A binder for the bacterial HMA domain-containing protein has to satisfy a chemically mixed site. Cysteines and histidines lie near charged side chains, hydrophobic groups and exposed loop backbone, and any polar group that the binder covers must give up some of its contact with water.

Target sequence: MSQTVTLSIPNISCHHCTMTIARETKDLPGVLKVEGDVAAQTATFTLENPTALAGVKQTLVEIGYPAAN

Starting minibinder, 93 residues: NNLAAADPADLEGFSEEELEYLEDLLEIMLHAVEKGESPETVVAAVRYMTRDLSKETLERIMEQVGRLALRQSKDKRRVMEIHREVMRFVNSL

The two are predicted to dock like this:
Amino acid sequence: MSQTVTLSIPNISCHHCTMTIARETKDLPGVLKVEGDVAAQTATFTLENPTALAGVKQTLVEIGYPAAN
Amino acid sequence: NNLAAADPADLEGFSEEELEYLEDLLEIMLHAVEKGESPETVVAAVRYMTRDLSKETLERIMEQVGRLALRQSKDKRRVMEIHREVMRFVNSL
Repeated sequence: MSQTVTLSIPNISCHHCTMTIARETKDLPGVLKVEGDVAAQTATFTLENPTALAGVKQTLVEIGYPAAN
Repeated sequence: NNLAAADPADLEGFSEEELEYLEDLLEIMLHAVEKGESPETVVAAVRYMTRDLSKETLERIMEQVGRLALRQSKDKRRVMEIHREVMRFVNSL
């Protein structure tokens, strides 16, 4: 049931951006792993199940990094 | 990197860690101006990125970020608008 989801996050512009995203999302319910990519402007989440994605997306909005997909 | 265009004198007085923040915050400002991001979104990103910095350190960094962003951006009015909102947040700490 584990799934990997890559989110496009156009506001990623620097390494601290991806560090902030990882720090604020790694402990959300159902999140197993977070990997940011500055050049791609993406963050890849490994989730226990698909229901975790909504909380991830909401947190991204709150911290200034809304997902485009 | 946007700091490569900066006069070395503008970078004096900052620790290596502070320069890393300066570089990334400058990139956030310039990116936001280029892409038309709202000041509210920029303030949210700055708040979470810099949450472990003291008010005094963040003030010094953001004052320099504002000066550098004004020199590097063609849209000076937008830089001033975003920087004003960021400084309003910083001053409220």

Every structure and outcome described here was computed by a predictive model, and none was measured. In the starting complex, binder helix 1 lay along the target segment from Pro10 to Cys17. Helix 2 reached target His16, Cys17, Arg23, Glu24 and the stretch from Ile63 to Tyr65. Each design made one substitution in the binder, starting from the best design so far.

The first design carried p.Glu37Met, in a binder loop where glutamate rested against target Asn11. With this substitution, the predicted complex appeared more stable than the starting one, and Met37 was carried forward. Methionine touched the same asparagine, so the gain may have come from covering it with a flexible side chain that had no charge to desolvate.

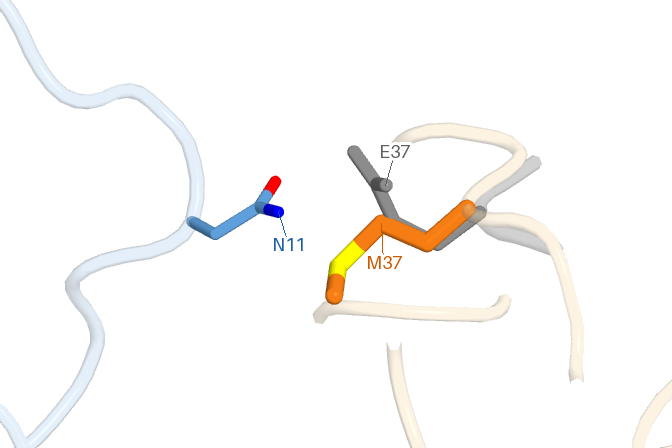
The p.Glu37Met site beside target Asn11, with the old side chain in gray, the new one in orange and the target residue in blue. Each close-up shows one of several predicted models, with close polar atoms joined by dashes; the discussion ignores those that don't recur across predictions.

The substitution p.Asp24Arg replaced a helix 1 aspartate that touched target Cys14 and His16 and formed hydrogen bonds to both the backbone and side chain of that histidine. The predicted association seemed to deteriorate sharply, and Asp24 stayed. The model could not place this binder reliably. Arginine was probably too long, and it could not replace aspartate as a hydrogen bond acceptor.

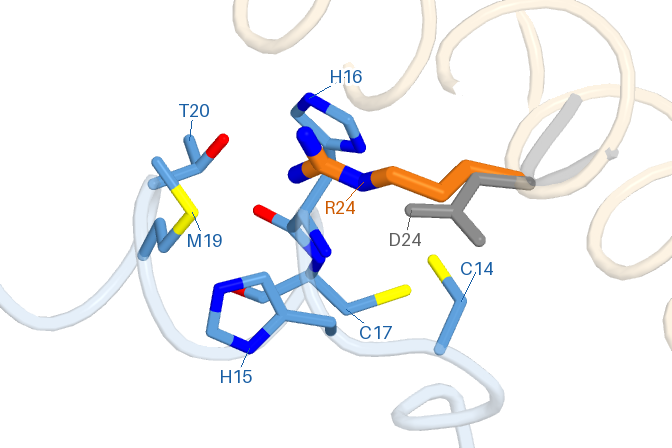
The p.Asp24Arg variant laid onto the earlier pose, near target Cys14, His16, Cys17 and Thr20.

One helical turn away, p.Tyr21Thr changed a tyrosine that leaned on target His16. The computed outcome was a greatly destabilized complex, so Tyr21 was retained. No dependable binding orientation emerged. A short, branched threonine presumably could not cover the histidine ring as the broad aromatic side chain had.

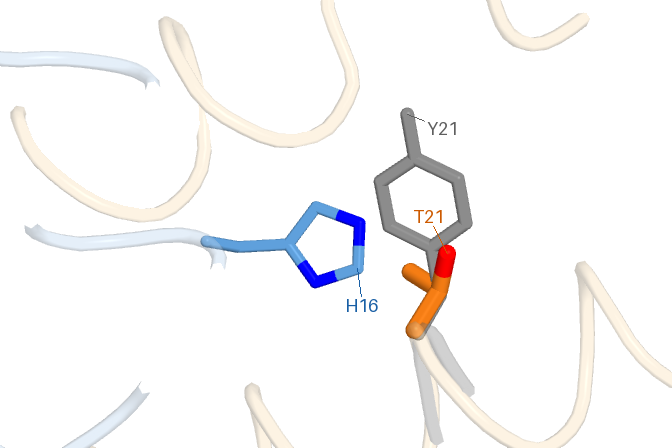
The p.Tyr21Thr variant laid onto the earlier pose, beside target His16.

In helix 2, p.Ala44Arg replaced an alanine that only grazed target Glu62, Ile63 and Gly64. The model estimated that it boosted binding, and this became the best design so far. Arg44 formed a salt bridge with target Glu62 and a hydrogen bond to its backbone, while binder Tyr48 gained contact with the same glutamate. The longer side chain probably helped by spanning a gap, although this comparison did not separate reach from charge.

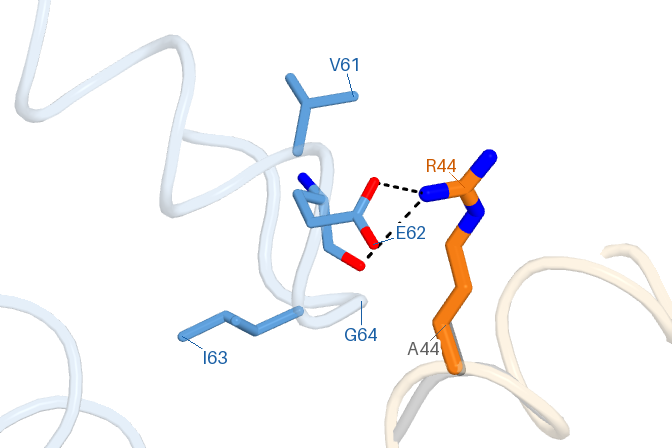
The p.Ala44Arg site with target Val61, Glu62, Ile63 and Gly64.

Back in the loop, p.Met37Leu exchanged the methionine lying against target Asn11 for another hydrophobic residue. Carrying leucine, the modelled complex appeared far less stable than the best design so far, and Met37 remained. Leucine still touched target Asn11, and binder Arg44 gained contact with target Gly64, so the contacts did not explain the loss. The position may have preferred an unbranched chain.

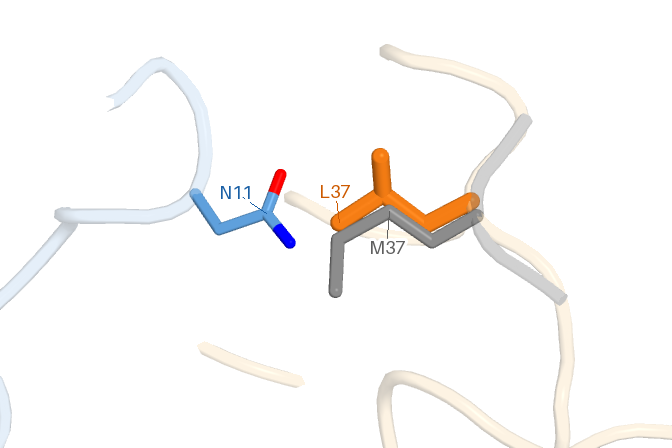
The p.Met37Leu site beside target Asn11.

The substitution p.Glu27Asp shortened a helix 1 side chain that rested on target Ser13. The predicted association seemed to deteriorate, and Glu27 was kept. Aspartate only brushed target Ser13 and Cys14. Because the charge was unchanged, the likely cause was the reach lost with one methylene group.

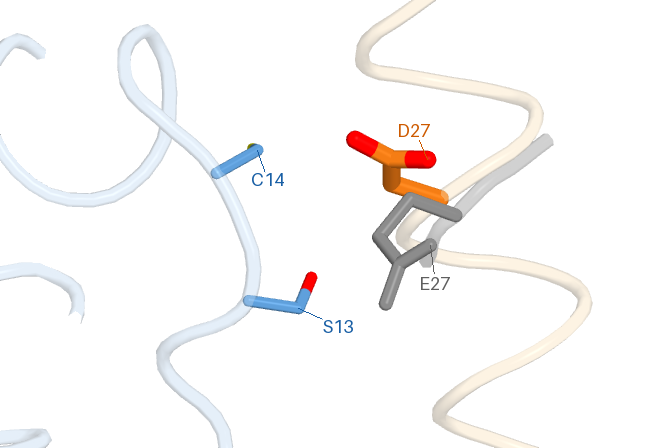
The p.Glu27Asp site with target Ser13 and Cys14.

The next design, p.Met49Gln, put an amide where a helix 2 methionine met target His16. It was predicted to destabilize the complex severely and was set aside. Glutamine kept that contact and added a hydrogen bond to target Thr20, but helix 1 loosened. Binder Tyr21 left target His16, binder Asp24 lost its bond to that residue's backbone, and binder Ile28 left target Cys14. A polar group here apparently disturbed the surrounding packing at a cost that the new bond could not repay.

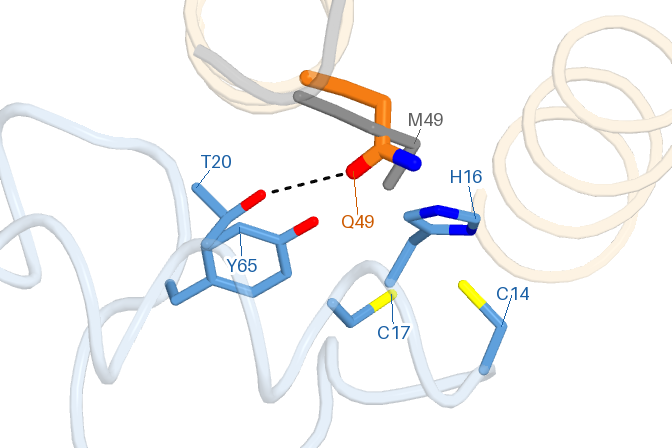
The p.Met49Gln site with target Cys14, His16, Cys17, Thr20 and Tyr65.

In helix 1, p.His31Asp replaced a histidine that hydrogen bonded to the backbone of target Pro10 and touched target Asn11 and Ser13. The model estimated that it diminished binding, so His31 stayed. Aspartate kept only the serine contact, and binder Lys35 took over the backbone bond. The smaller carboxylate probably fell short because it covered less of the loop and could not donate a hydrogen bond to a carbonyl.

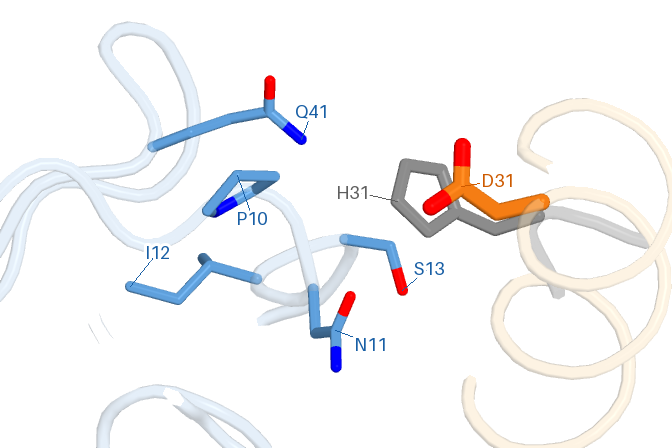
The p.His31Asp site with target Pro10, Asn11, Ile12, Ser13 and Gln41.

The substitution p.Asp24Phe placed an aromatic ring where aspartate had touched target Cys14 and hydrogen bonded to target His16. Carrying it, the computed complex appeared much less stable, and Asp24 was again retained. The binder had no reliable placement. Since a cationic and a hydrophobic replacement had both fared badly, the site seemed to need a compact hydrogen bond acceptor.

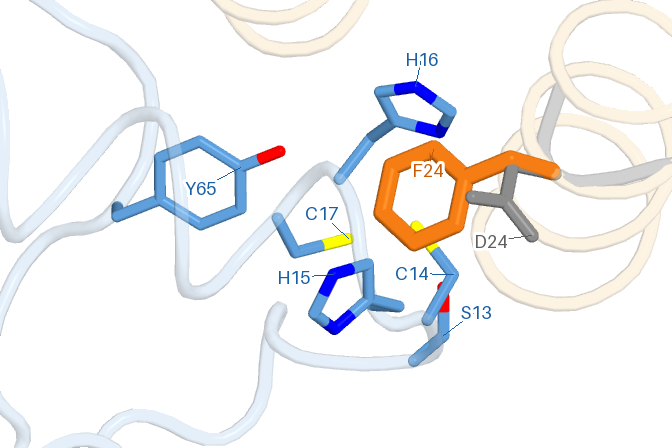
The p.Asp24Phe variant laid onto the earlier pose, near target Ser13 to Cys17 and Tyr65.

In helix 2, p.Ala45Gln lengthened a residue that sat against target Tyr65. The predicted association seemed to improve greatly, and Gln45 joined the best design so far. Glutamine lay against target Gly64 and Tyr65 and hydrogen bonded to the glycine backbone, while binder Arg44 gained contacts with target Ile63 and Gly64. Glycine leaves its backbone accessible, and the longer side chain probably filled space there that alanine had left empty.

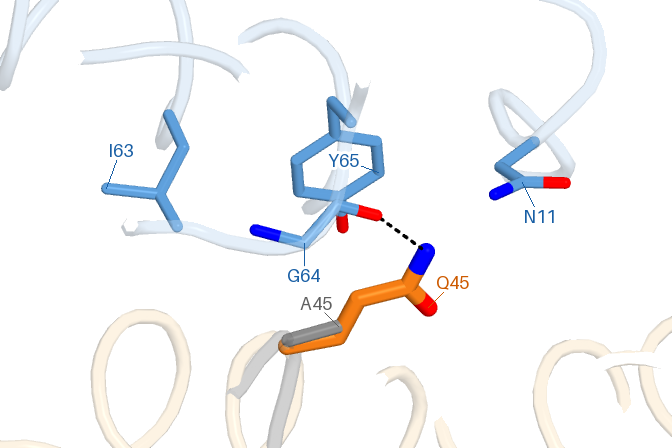
The p.Ala45Gln site with target Asn11, Ile63, Gly64 and Tyr65.

Next to it, p.Arg44Leu removed the arginine that now spanned target Glu62 to Gly64, with its salt bridge and backbone hydrogen bond to the glutamate. The predicted stability of the complex was about unchanged, and Arg44 stayed. Leucine touched only target Gly64, and binder Tyr48 lost its packing and hydrogen bond with target Glu62. Those polar links therefore seemed dispensable when another sizeable, helix-compatible residue occupied the position.

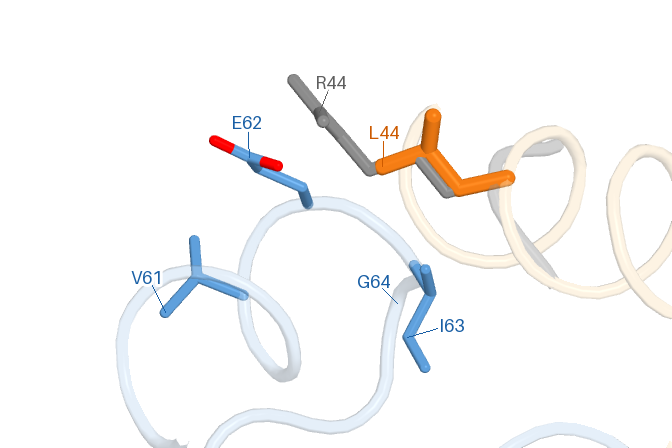
The p.Arg44Leu site with target Val61 to Gly64.

The substitution p.Tyr48Phe deleted a hydroxyl in helix 2. The tyrosine had touched target Glu24, Glu62 and Ile63, with hydrogen bonds to target Glu62 and, through its own backbone, to target Arg23. The model estimated essentially no change in binding, and Tyr48 was kept. Phenylalanine preserved these interactions except those with target Glu62, which also lost its packing and salt bridge with binder Arg44. The ring and backbone probably supplied most of this residue's contribution.

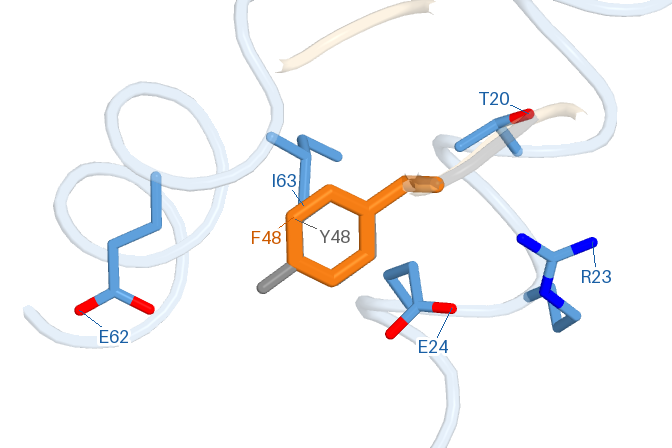
The p.Tyr48Phe site with target Thr20, Arg23, Glu24, Glu62 and Ile63.

Another design, p.Arg44Pro, again replaced the arginine that bonded to target Glu62 and lay along target Ile63 and Gly64. Carrying proline, the modelled complex appeared less stable, and the substitution was dropped. Proline touched only target Ile63. Leucine had given up the salt bridge without evident penalty, so short reach or distortion of helix 2 was the likelier cause, as proline lacks the amide hydrogen that a helix normally uses.

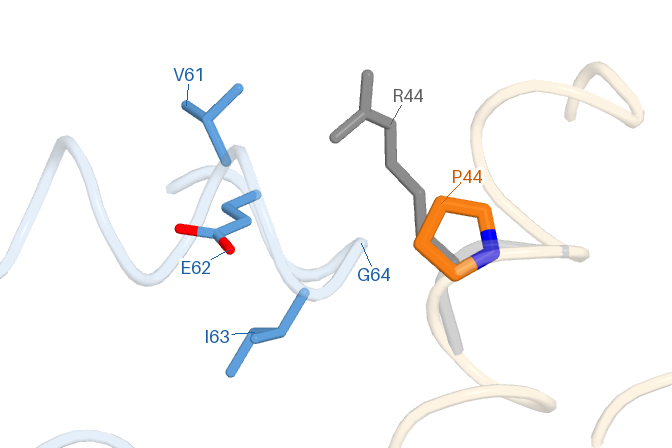
The p.Arg44Pro site with target Val61 to Gly64.

The substitution p.Gln45Met exchanged the glutamine that covered target Gly64 and Tyr65 and bonded to the glycine backbone. The predicted association seemed to hold, and Gln45 remained. Methionine covered both residues without the hydrogen bond, while binder Arg44 lost its packing against target Glu62 and Ile63. This suggested that glutamine's advantage over alanine lay mainly in filling space.

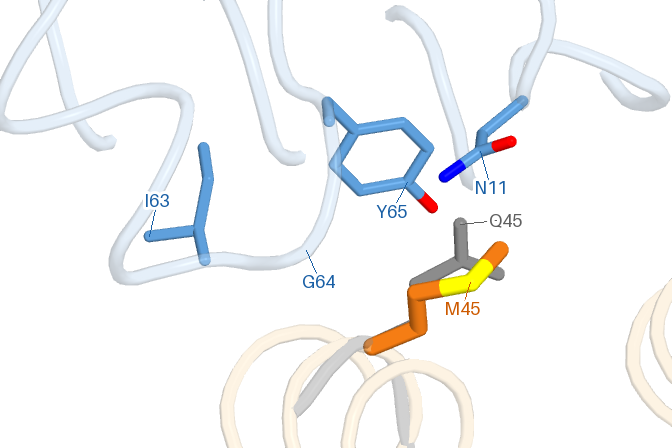
The p.Gln45Met site with target Asn11, Ile63, Gly64 and Tyr65.

One turn along helix 2, p.Met49Ile put a branched side chain in place of the methionine touching target His16. The computed outcome was a stabilized complex, and Ile49 was carried forward. Isoleucine touched the same histidine, so the contacts alone did not account for the gain. It may have preserved the nonpolar environment that glutamine had disrupted, while having less flexibility to lose on binding than methionine.

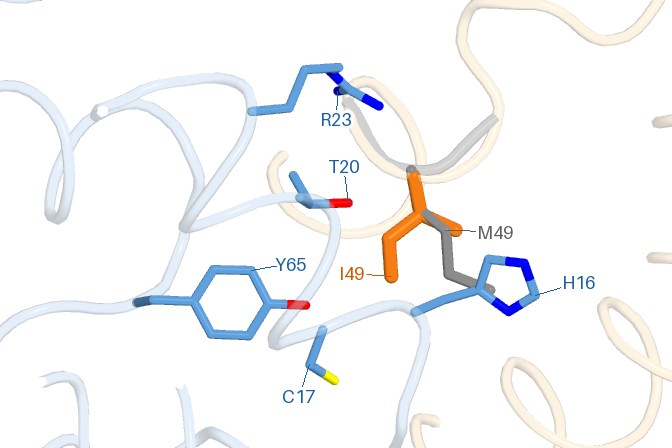
The p.Met49Ile site with target His16, Cys17, Thr20, Arg23 and Tyr65.

In helix 1, p.Glu27Arg reversed the charge of the residue resting on target Ser13. The model estimated that binding hardly changed, and Glu27 stayed. Arginine touched target Cys14 instead, and binder Ile49 gained contact with target Cys17. Taken with the aspartate result, this suggested that length mattered more here than the sign of the charge.

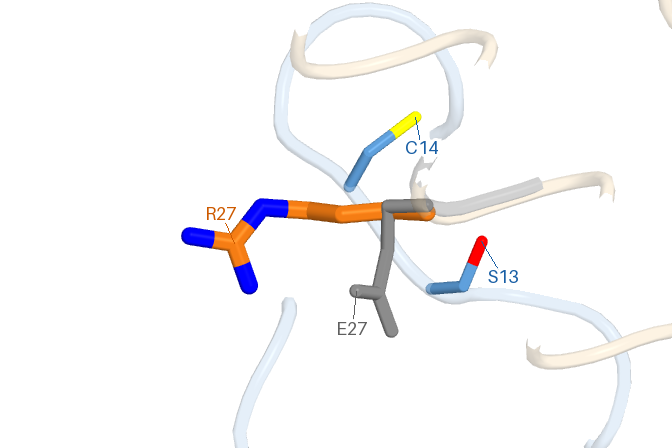
The p.Glu27Arg site with target Ser13 and Cys14.

Farther along that helix, p.Glu34Arg reversed the charge of a glutamate that had no persistent contact with the target. Carrying it, the predicted complex appeared about as stable as the best design so far, which kept Glu34. Arginine found no lasting partner on the target either, presumably because the position faced solvent.

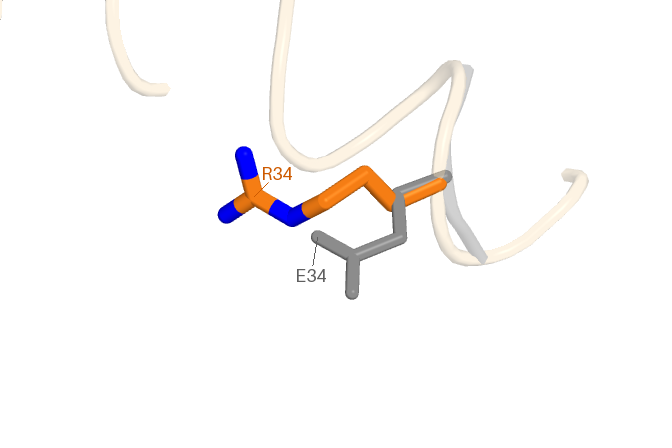
The p.Glu34Arg site, with no target residue close enough to be drawn.

In helix 2, p.Thr41Ile replaced a threonine that sat against target Gly64. The modelled association seemed to hold, and Thr41 was retained. Isoleucine kept the glycine contact. Binder Arg44 lost its salt bridge and moved its hydrogen bond from the backbone of target Glu62 to that of Val61, and binder His31 lost its bond to target Pro10. Either branched residue seemed to fit, with the added nonpolar surface perhaps offsetting the lost bonds.

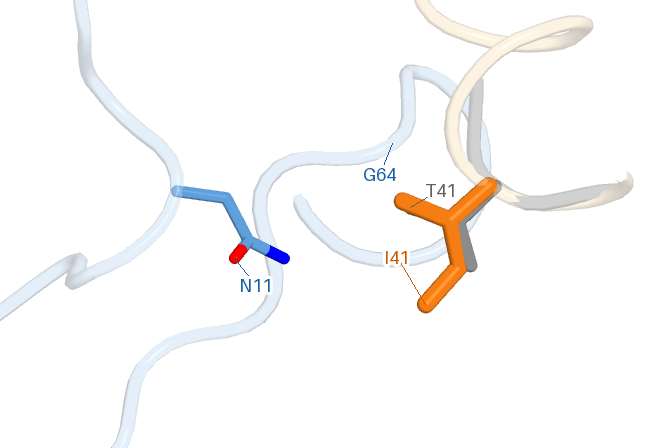
The p.Thr41Ile site with target Asn11 and Gly64.

The best design overall combined p.Glu37Met, p.Ala44Arg, p.Ala45Gln and p.Met49Ile. It was predicted to bind far better than the starting design, and its interface was modelled with confidence.

Final sequence: NNLAAADPADLEGFSEEELEYLEDLLEIMLHAVEKGMSPETVVRQVRYITRDLSKETLERIMEQVGRLALRQSKDKRRVMEIHREVMRFVNSL

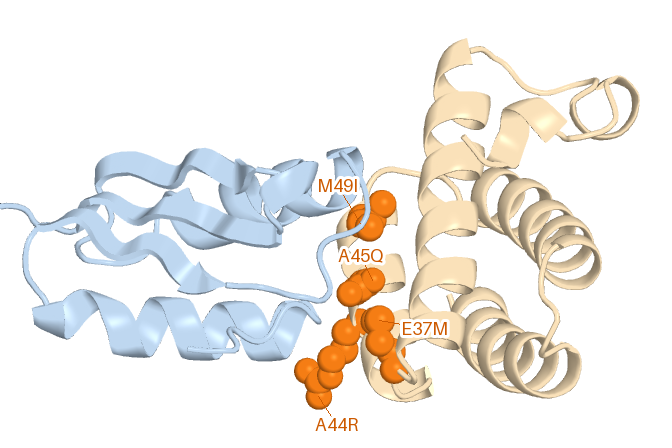
The whole final complex, with the target in pale blue, the binder in pale orange and the side chains that differ from the start as orange spheres.

The predictions favored a binder that surrounded target His16 with a compact hydrogen bond acceptor at binder position 24, an aromatic ring at 21 and a nonpolar side chain at 49, where isoleucine did best. Along the target loop from Pro10 to Cys14, they favored binder His31, a flexible methionine at 37 and a long side chain of either charge at 27. Binder Ile28 against the target cysteines and binder Arg51 paired with target Glu24 also belonged to the interface, but neither was varied.

Against target Glu62 to Tyr65, the predictions rewarded reach and packing more than any single polar bond. Arginine or leucine served at binder position 44, glutamine or methionine at 45, tyrosine or phenylalanine at 48, and threonine or isoleucine at 41. The changes to avoid most, by predicted binding, were bulky residues at 24, threonine at 21, leucine at 37 and glutamine at 49, followed by aspartate at 27 or 31 and proline at 44.